Mutational analysis of a nanobody modelled against a Hyphomicrobiales bacteriocin

The starting design was a nanobody (VHH) that sat mainly against loops of a bacteriocin from Hyphomicrobiales, possibly a single domain of that protein. All structures and effects described here came from a predictive model and may not reflect real binding.

Target sequence: MRNLKSQLQLLALTSLATLTGSFYALADPANLTADEINDMMSGNSIHGFFPDGVTEYKQNNHADGFAVVVVKGDKIRNIPWEAVEINGTGQYCEDWSGDGWGKLCFTVTRENPAKPIFTNAKGKANAQNWSEGFVDLNFAD

Starting nanobody: EVQLVESGGGLVQAGGSLRLSCVASGITVGRFMMAWYRQPPGNERDWVATIILGVTRYADSVKGRFTVSRDNAKNTLYLQMNSLEPEDTATYYCWDFNENIWGQGTLVTVSS

The predicted pose of the binder on its target:
Amino acid sequence: MRNLKSQLQLLALTSLATLTGSFYALADPANLTADEINDMMSGNSIHGFFPDGVTEYKQNNHADGFAVVVVKGDKIRNIPWEAVEINGTGQYCEDWSGDGWGKLCFTVTRENPAKPIFTNAKGKANAQNWSEGFVDLNFAD
Amino acid sequence: EVQLVESGGGLVQAGGSLRLSCVASGITVGRFMMAWYRQPPGNERDWVATIILGVTRYADSVKGRFTVSRDNAKNTLYLQMNSLEPEDTATYYCWDFNENIWGQGTLVTVSS
Repeated sequence: MRNLKSQLQLLALTSLATLTGSFYALADPANLTADEINDMMSGNSIHGFFPDGVTEYKQNNHADGFAVVVVKGDKIRNIPWEAVEINGTGQYCEDWSGDGWGKLCFTVTRENPAKPIFTNAKGKANAQNWSEGFVDLNFAD
Repeated sequence: EVQLVESGGGLVQAGGSLRLSCVASGITVGRFMMAWYRQPPGNERDWVATIILGVTRYADSVKGRFTVSRDNAKNTLYLQMNSLEPEDTATYYCWDFNENIWGQGTLVTVSS
């Protein structure tokens, strides 16, 4: 890469990538609003693992305000969900009170549209696989 | 405010058993997800067992020998460890998902 054309093309790509990278580095990931969370979750699905990296689950979020949730090896559950604004920040909430576990709320960031990150009130973040539409809730043994 | 305190560690011969306890304070209701981790000397913290809802999960190295359970009335998580091996030597920590906190750890040493 000793000729001027190669060096100019490399510098231009490097400069554009650096400028683009600098802009992305200055723009912190924004938490989704409640409306954005509702649009992401309504009629769509999550397939993922709990923070142990081994406990698998799937869920389909119905637009009418419940999610059908299956943790592998456990019974199917219907869990109320909602997207709400708390102090100007959208939160995804699930109401597990029917199982005695209370309400769980998460802030959401979505730099990768297929891998939203849900962060609980105590800062535990977990990325999940998102899909448009519902998924098969059965697990192969 | 919220604390986890492990106990029950000690020195045990290979083939022996121990029961670890993790007592939660500052919380009065059942917990969504809790786990046991361990840190062998000079190594990283490794996952051991999880309890979430009605489900338990175990690392392959402890399946069939260790049992996680909890008593919500006592705010206590247990780890029953049977058929202990020298490779089980570690500081054992409990972890709570809701509070995202760790206990101080309890040392288990398996000799032989």

Numbering is sequential along each chain and follows no antibody scheme. Target residues are labelled as such, and all others belong to the nanobody. In CDR1, F32 lay against target F50, W96, W101 and L104, and M33 against target F50, P51 and D52. In CDR2, T50 hydrogen-bonded to target D52, which framework W47 also touched. In CDR3, W95 and F97 covered target P51 and K124, while E99 and N100 engaged target K122. Each candidate was made from, and compared with, the best design at that point, called the template.

(1) E99L replaced a CDR3 glutamate that formed a salt bridge with target K122. After E99L, the predicted affinity for the target was lower. Leucine only grazed the lysine, and F97 lost contact with target N120. Removing the charge pair probably accounted for the loss, and the template was retained.

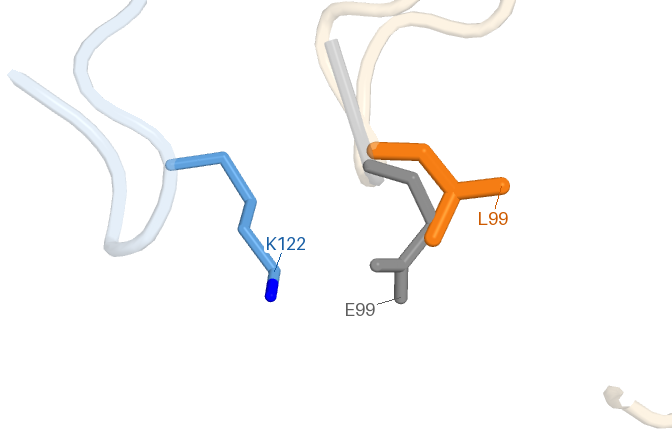
E99L beside target K122, with the old side chain in gray, the new one in orange and the target in blue. The close-ups each come from a single predicted structure, whose polar contacts are dashed; some don't hold up in repeat predictions, and the text doesn't count them.

(2) R31F changed a CDR1 arginine that had only marginal contact with target W101. Computed affinity following R31F turned out lower. The backbone of F31 hydrogen-bonded to target W101, and L53 reached target R77. These added contacts did not explain the decline, and R31 was kept.

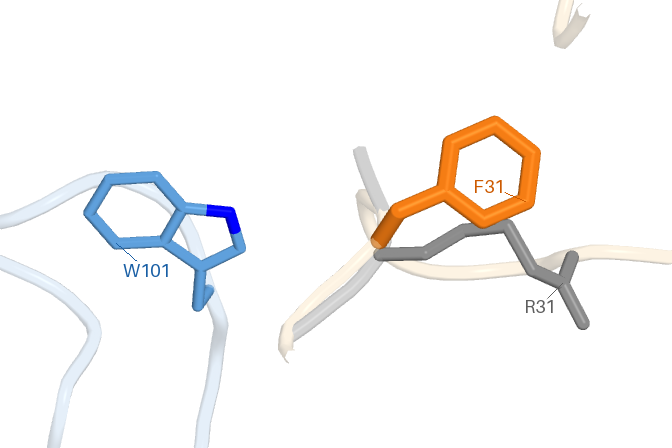
R31F and target W101.

(3) V29K, G54K and N98E were introduced together. V29 had no consistent partner, G54 brushed target D74, and N98 lay at the fringe of target L104, N120 and K122. The modelled interface after these mutations was plausibly more stable. K29 now rested on target G102, K54 on target W101 and E98 on target L104, although R70 left target W101 and F97 left target N120. Longer side chains may have helped by reaching more of the surface, but no single mutation could be credited. This candidate became the template.

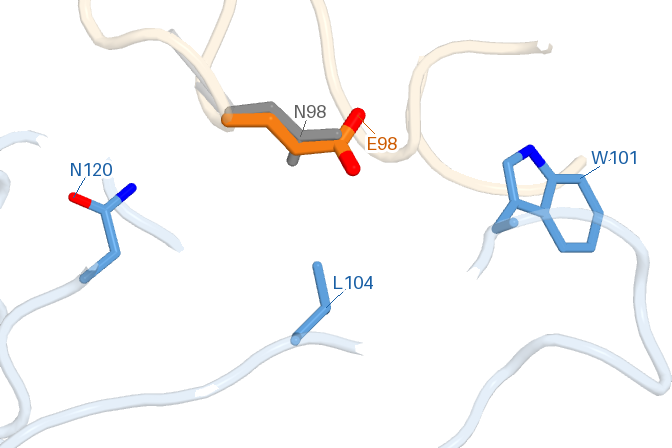
N98E with target W101, L104 and N120.

(4) F32T, F97V and E98Q were combined. F32 had contacted target F50, W96, W101 and L104, and E98 target L104. F97 had contacted target P51, F106 and K124, with a backbone hydrogen bond to target N120. Predicted binding showed a large loss relative to the template. T32 retained only target W101, now with a hydrogen bond, and V97 only target P51. Q98 stayed on target L104 and bonded to target N120 through its backbone, while M33 and W47 withdrew from target D52. Losing both aromatic rings was the likeliest cause, though the effects were not separated.

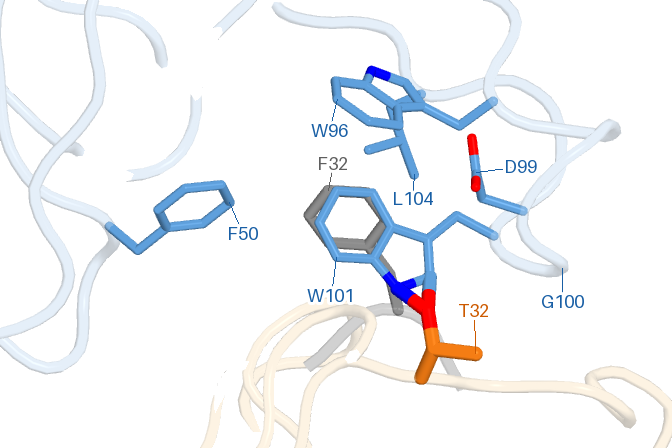
F32T with target F50, W96, D99, G100, W101 and L104.

(5) T50Y replaced the CDR2 threonine that sat against target D52 and hydrogen-bonded to it. In the computational screen, T50Y was predicted to weaken binding severely. No reliable binding pose emerged. Tyrosine also carries a hydroxyl, but at the end of a bulky ring that probably could not fit where threonine had.

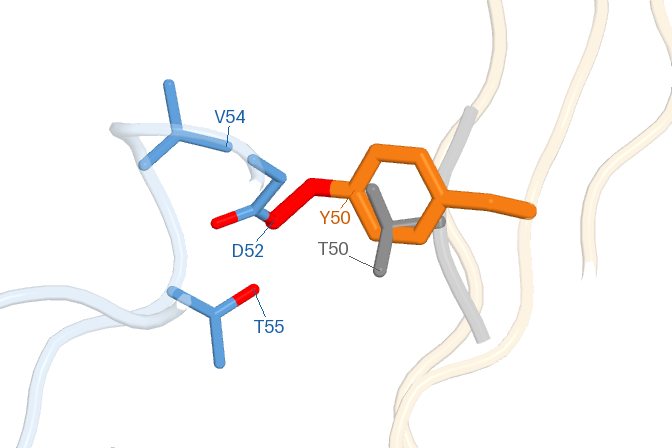
T50Y with target D52, V54 and T55.

(6) N100E altered a CDR3 asparagine that touched target K122 and K124 and hydrogen-bonded to the backbone of the former. The expected affinity after this mutation was lower. E100 formed a salt bridge with target K124 but gave up target K122. Contacts also shifted elsewhere, with F32 leaving target W96, and M33 and W47 leaving target D52. Unlike the asparagine amide, a carboxylate cannot donate a hydrogen bond, and the new charge pair apparently did not compensate.

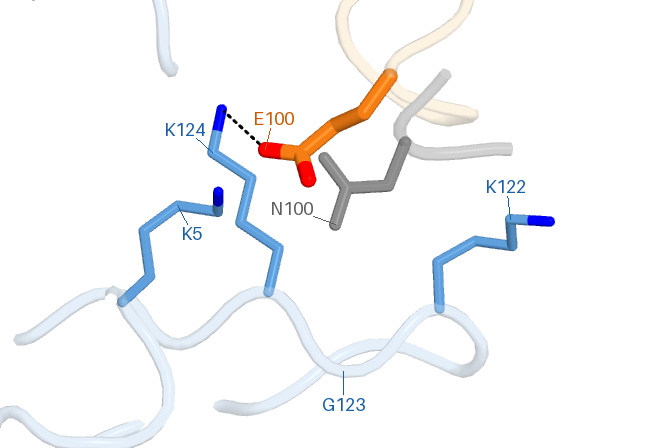
N100E with target K5, K122, G123 and K124.

(7) K29M, F32Y and F97T changed the lysine on target G102, the phenylalanine among target F50, W96, W101 and L104, and the phenylalanine on target P51, F106 and K124. Computed affinity turned out far lower. The model could not place this candidate with confidence. Adding hydroxyl groups at two largely nonpolar sites may have been costly, but the individual contributions were unresolved.

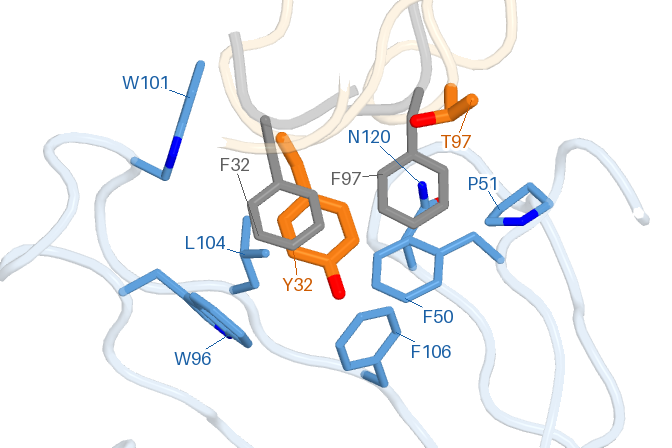
F32Y and F97T with target F50, P51, W96, W101, L104, F106 and N120.

(8) R31M returned to the arginine at the edge of target W101. The modelled interface after R31M was plausibly less stable. M31 found no lasting partner, and F32 moved off target F50, W96 and L104 toward target G100. Both hydrophobic replacements of R31 had thus fared worse, suggesting that the arginine helped indirectly, perhaps by supporting the CDR1 conformation.

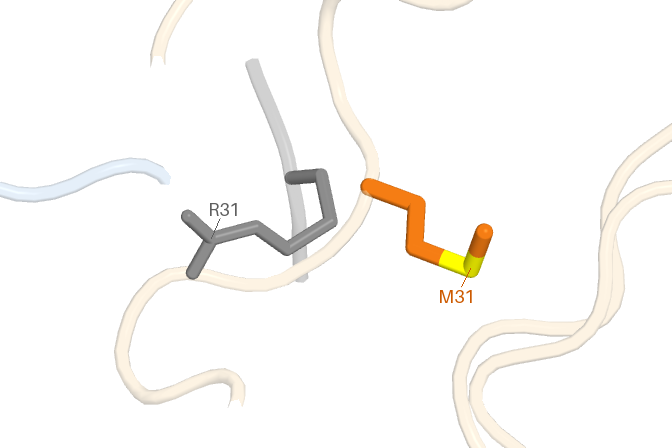
R31M, with no target residue near enough to be drawn.

(9) F32Y, R57Y and E98D were made together. F32 occupied the target patch around F50 and W96, R57 touched target V54 and hydrogen-bonded to the backbone of target K72, and E98 touched target L104. The result was a large loss in predicted binding relative to the template. No dependable pose was obtained. F32Y was shared with candidate 7, which cast suspicion on the added hydroxyl, but it was never tested alone.

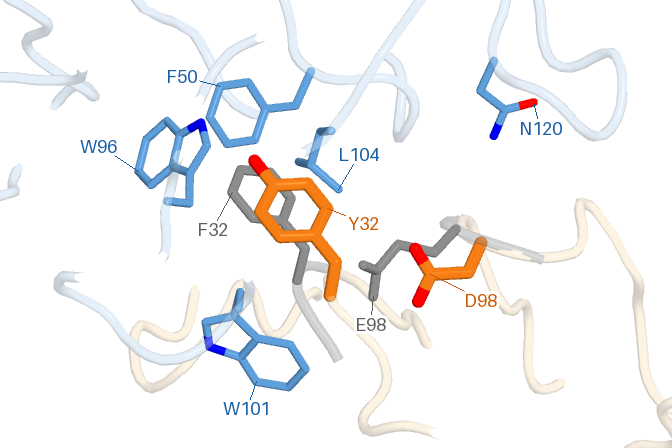
F32Y and E98D with target F50, W96, W101, L104 and N120.

(10) I52V shortened a CDR2 side chain that rested on target F50. The screen predicted that I52V would strengthen binding. Valine kept target F50 and added target T55, while V55 gained target V71. Removing one methylene group may have let CDR2 settle closer without sacrificing its hydrophobic character. This candidate became the template.

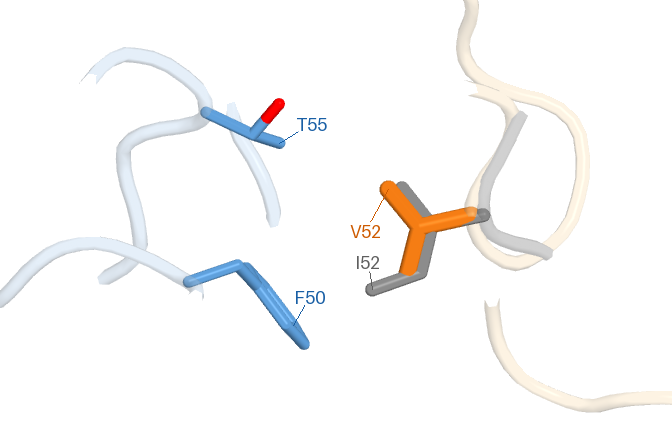
I52V with target F50 and T55.

(11) V52I, E98N and E99N altered the valine on target F50 and T55, the glutamate on target L104, and the glutamate paired with target K122. After these mutations, the predicted affinity was much lower. I52 additionally reached target W101 and the backbone of N98 bonded to target N120, but N99 scarcely met target K122, and F32 lost target F50, W96 and W101. Candidates 1 and 10 suggested that both the missing salt bridge and the restored isoleucine contributed.

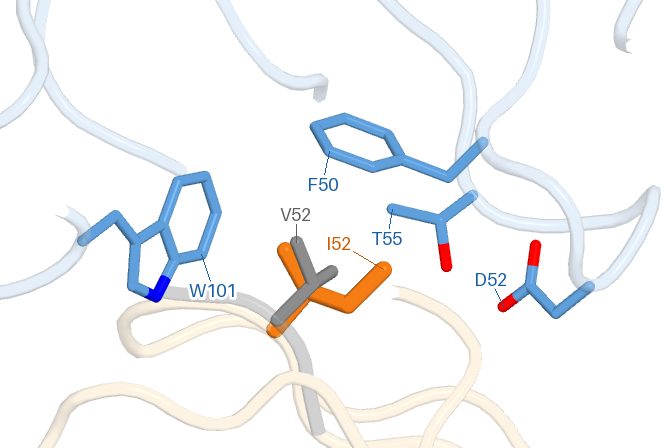
V52I with target F50, D52, T55 and W101.

(12) G30P and T50S replaced a CDR1 glycine that skimmed target G100 and W101 and the threonine bonded to target D52. Computed affinity following the pair turned out higher. P30 lay against target W101, which F32 no longer touched, and S50 preserved the hydrogen bond to target D52. Proline may have stiffened the loop while offering its ring to the tryptophan, and serine kept a hydroxyl in less space. Although neither effect was isolated, both mutations were carried into the new template.

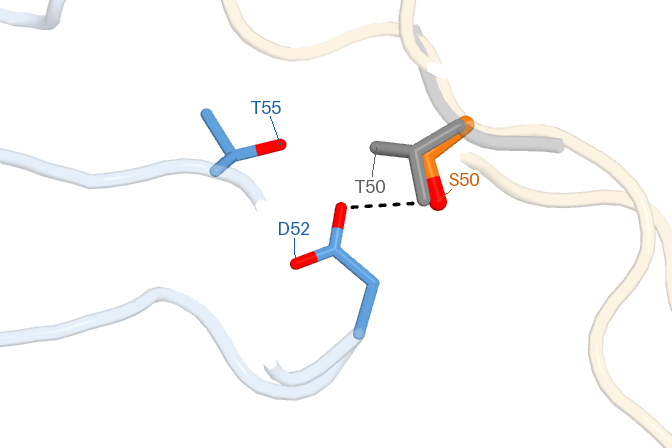
T50S with target D52 and T55.

(13) N100Y replaced the asparagine that contacted target K124 and bonded to the backbone of target K122. The modelled interface was plausibly far less stable. Y100 kept target K124 and hydrogen-bonded to target N126, but lost target K122. P30 also left target W101, and F32 left target F50 and W96. As with N100E, a new polar contact seemed a poor exchange for the original backbone bond.

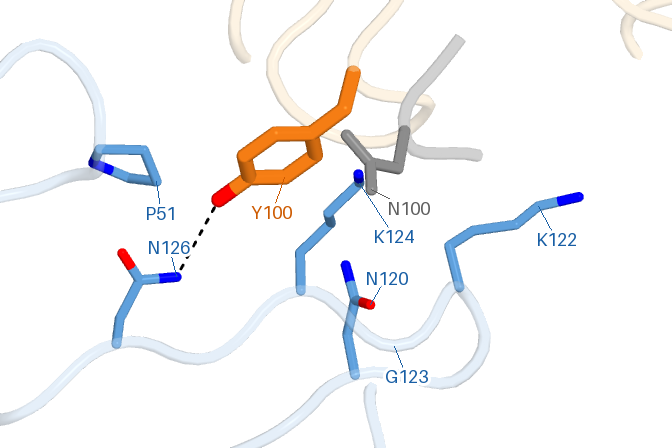
N100Y with target P51, N120, K122, G123, K124 and N126.

(14) S50N changed the serine hydrogen-bonded to target D52. Predicted binding for this variant fell far below that of the template. The model gave no trustworthy pose. Asparagine can donate hydrogen bonds, so this result, together with T50Y, suggested that the site required a short side chain with a hydroxyl close to the backbone.

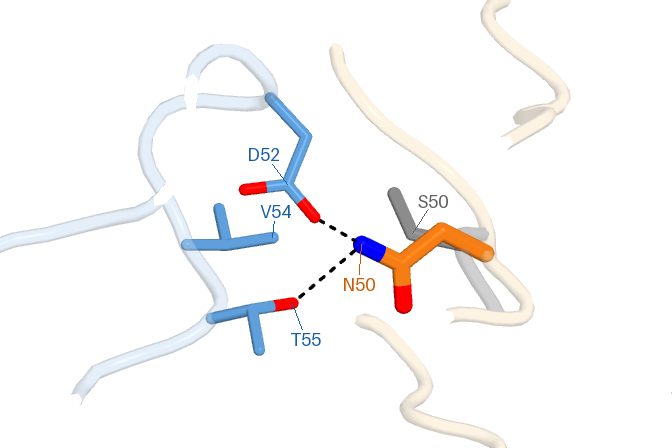
S50N with target D52, V54 and T55.

(15) F97L replaced the ring that lay on target P51, F106 and K124, at a position whose backbone bonded to target N120. In the screen, F97L was predicted to weaken binding. Leucine touched only target P51 and D52, and F32 shifted from target F50 and W96 toward target G100 and W101. Hydrophobicity alone appeared insufficient, probably because leucine lacked the reach and flat face of the ring.

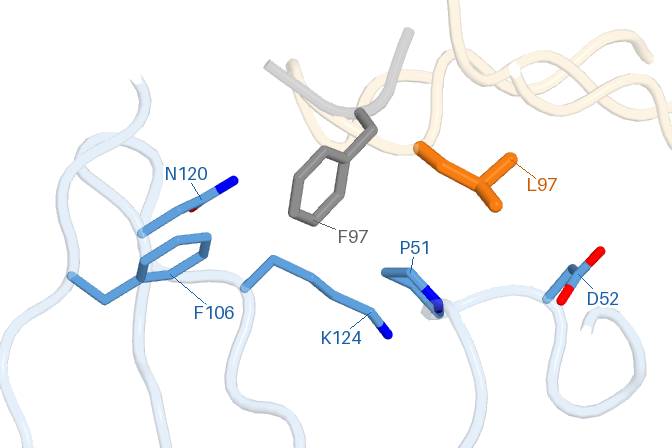
F97L with target P51, D52, F106, N120 and K124.

(16) L53I and N100Y changed the CDR2 leucine on target R77, W96 and W101 and the asparagine on target K122 and K124. The expected affinity afterwards was much lower. I53 kept the tryptophans but lost target R77, Y100 held only target K124, and F97 lost target F106 and its bond to target N120. N100Y alone had already produced a large predicted loss, so the effect of L53I remained uncertain.

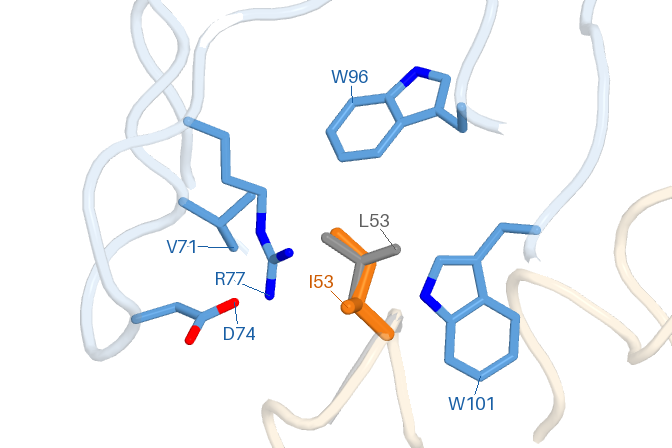
L53I with target V71, D74, R77, W96 and W101.

The best design overall was candidate 12, carrying V29K, G30P, T50S, I52V, G54K and N98E. Its interface was modelled with confidence, and its predicted binding was far better than that of the starting design, although K29 and K54 were no longer among its clear contacts.

Final nanobody: EVQLVESGGGLVQAGGSLRLSCVASGITKPRFMMAWYRQPPGNERDWVASIVLKVTRYADSVKGRFTVSRDNAKNTLYLQMNSLEPEDTATYYCWDFEENIWGQGTLVTVSS

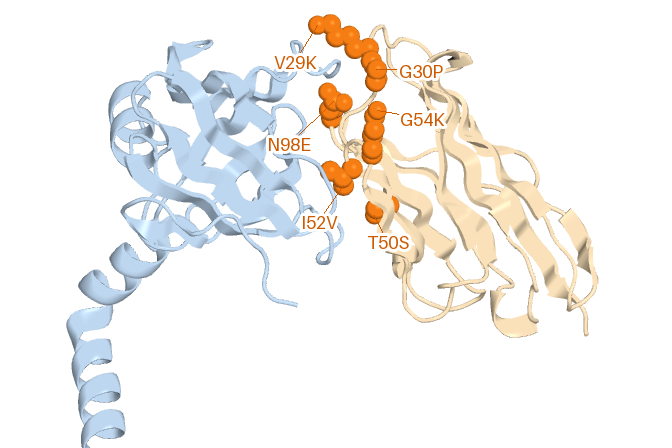
The final complex, with the target in pale blue, the nanobody in pale orange and side chains that differ from the start as orange spheres.

Overall, the predictions favored nonpolar coverage of the target patch formed by F50, W96, W101 and L104, supplied by P30, F32, M33, V52 and L53, with valine preferred to isoleucine at position 52. Target P51, F106 and K124 were best served by an aromatic ring at position 97, with W95 alongside. Among the polar sites, target D52 called for serine or threonine at position 50, and target K122 for an acidic side chain at 99 and a compact amide at 100 to bond to its backbone. The predictions argued against larger residues at 50 or 100, hydrophobic replacements of R31 or E99, and a smaller side chain at 97. They also disfavored replacing F32, though this was only tried in combination. New contacts were generally a poor trade when they came with the loss of these central ones.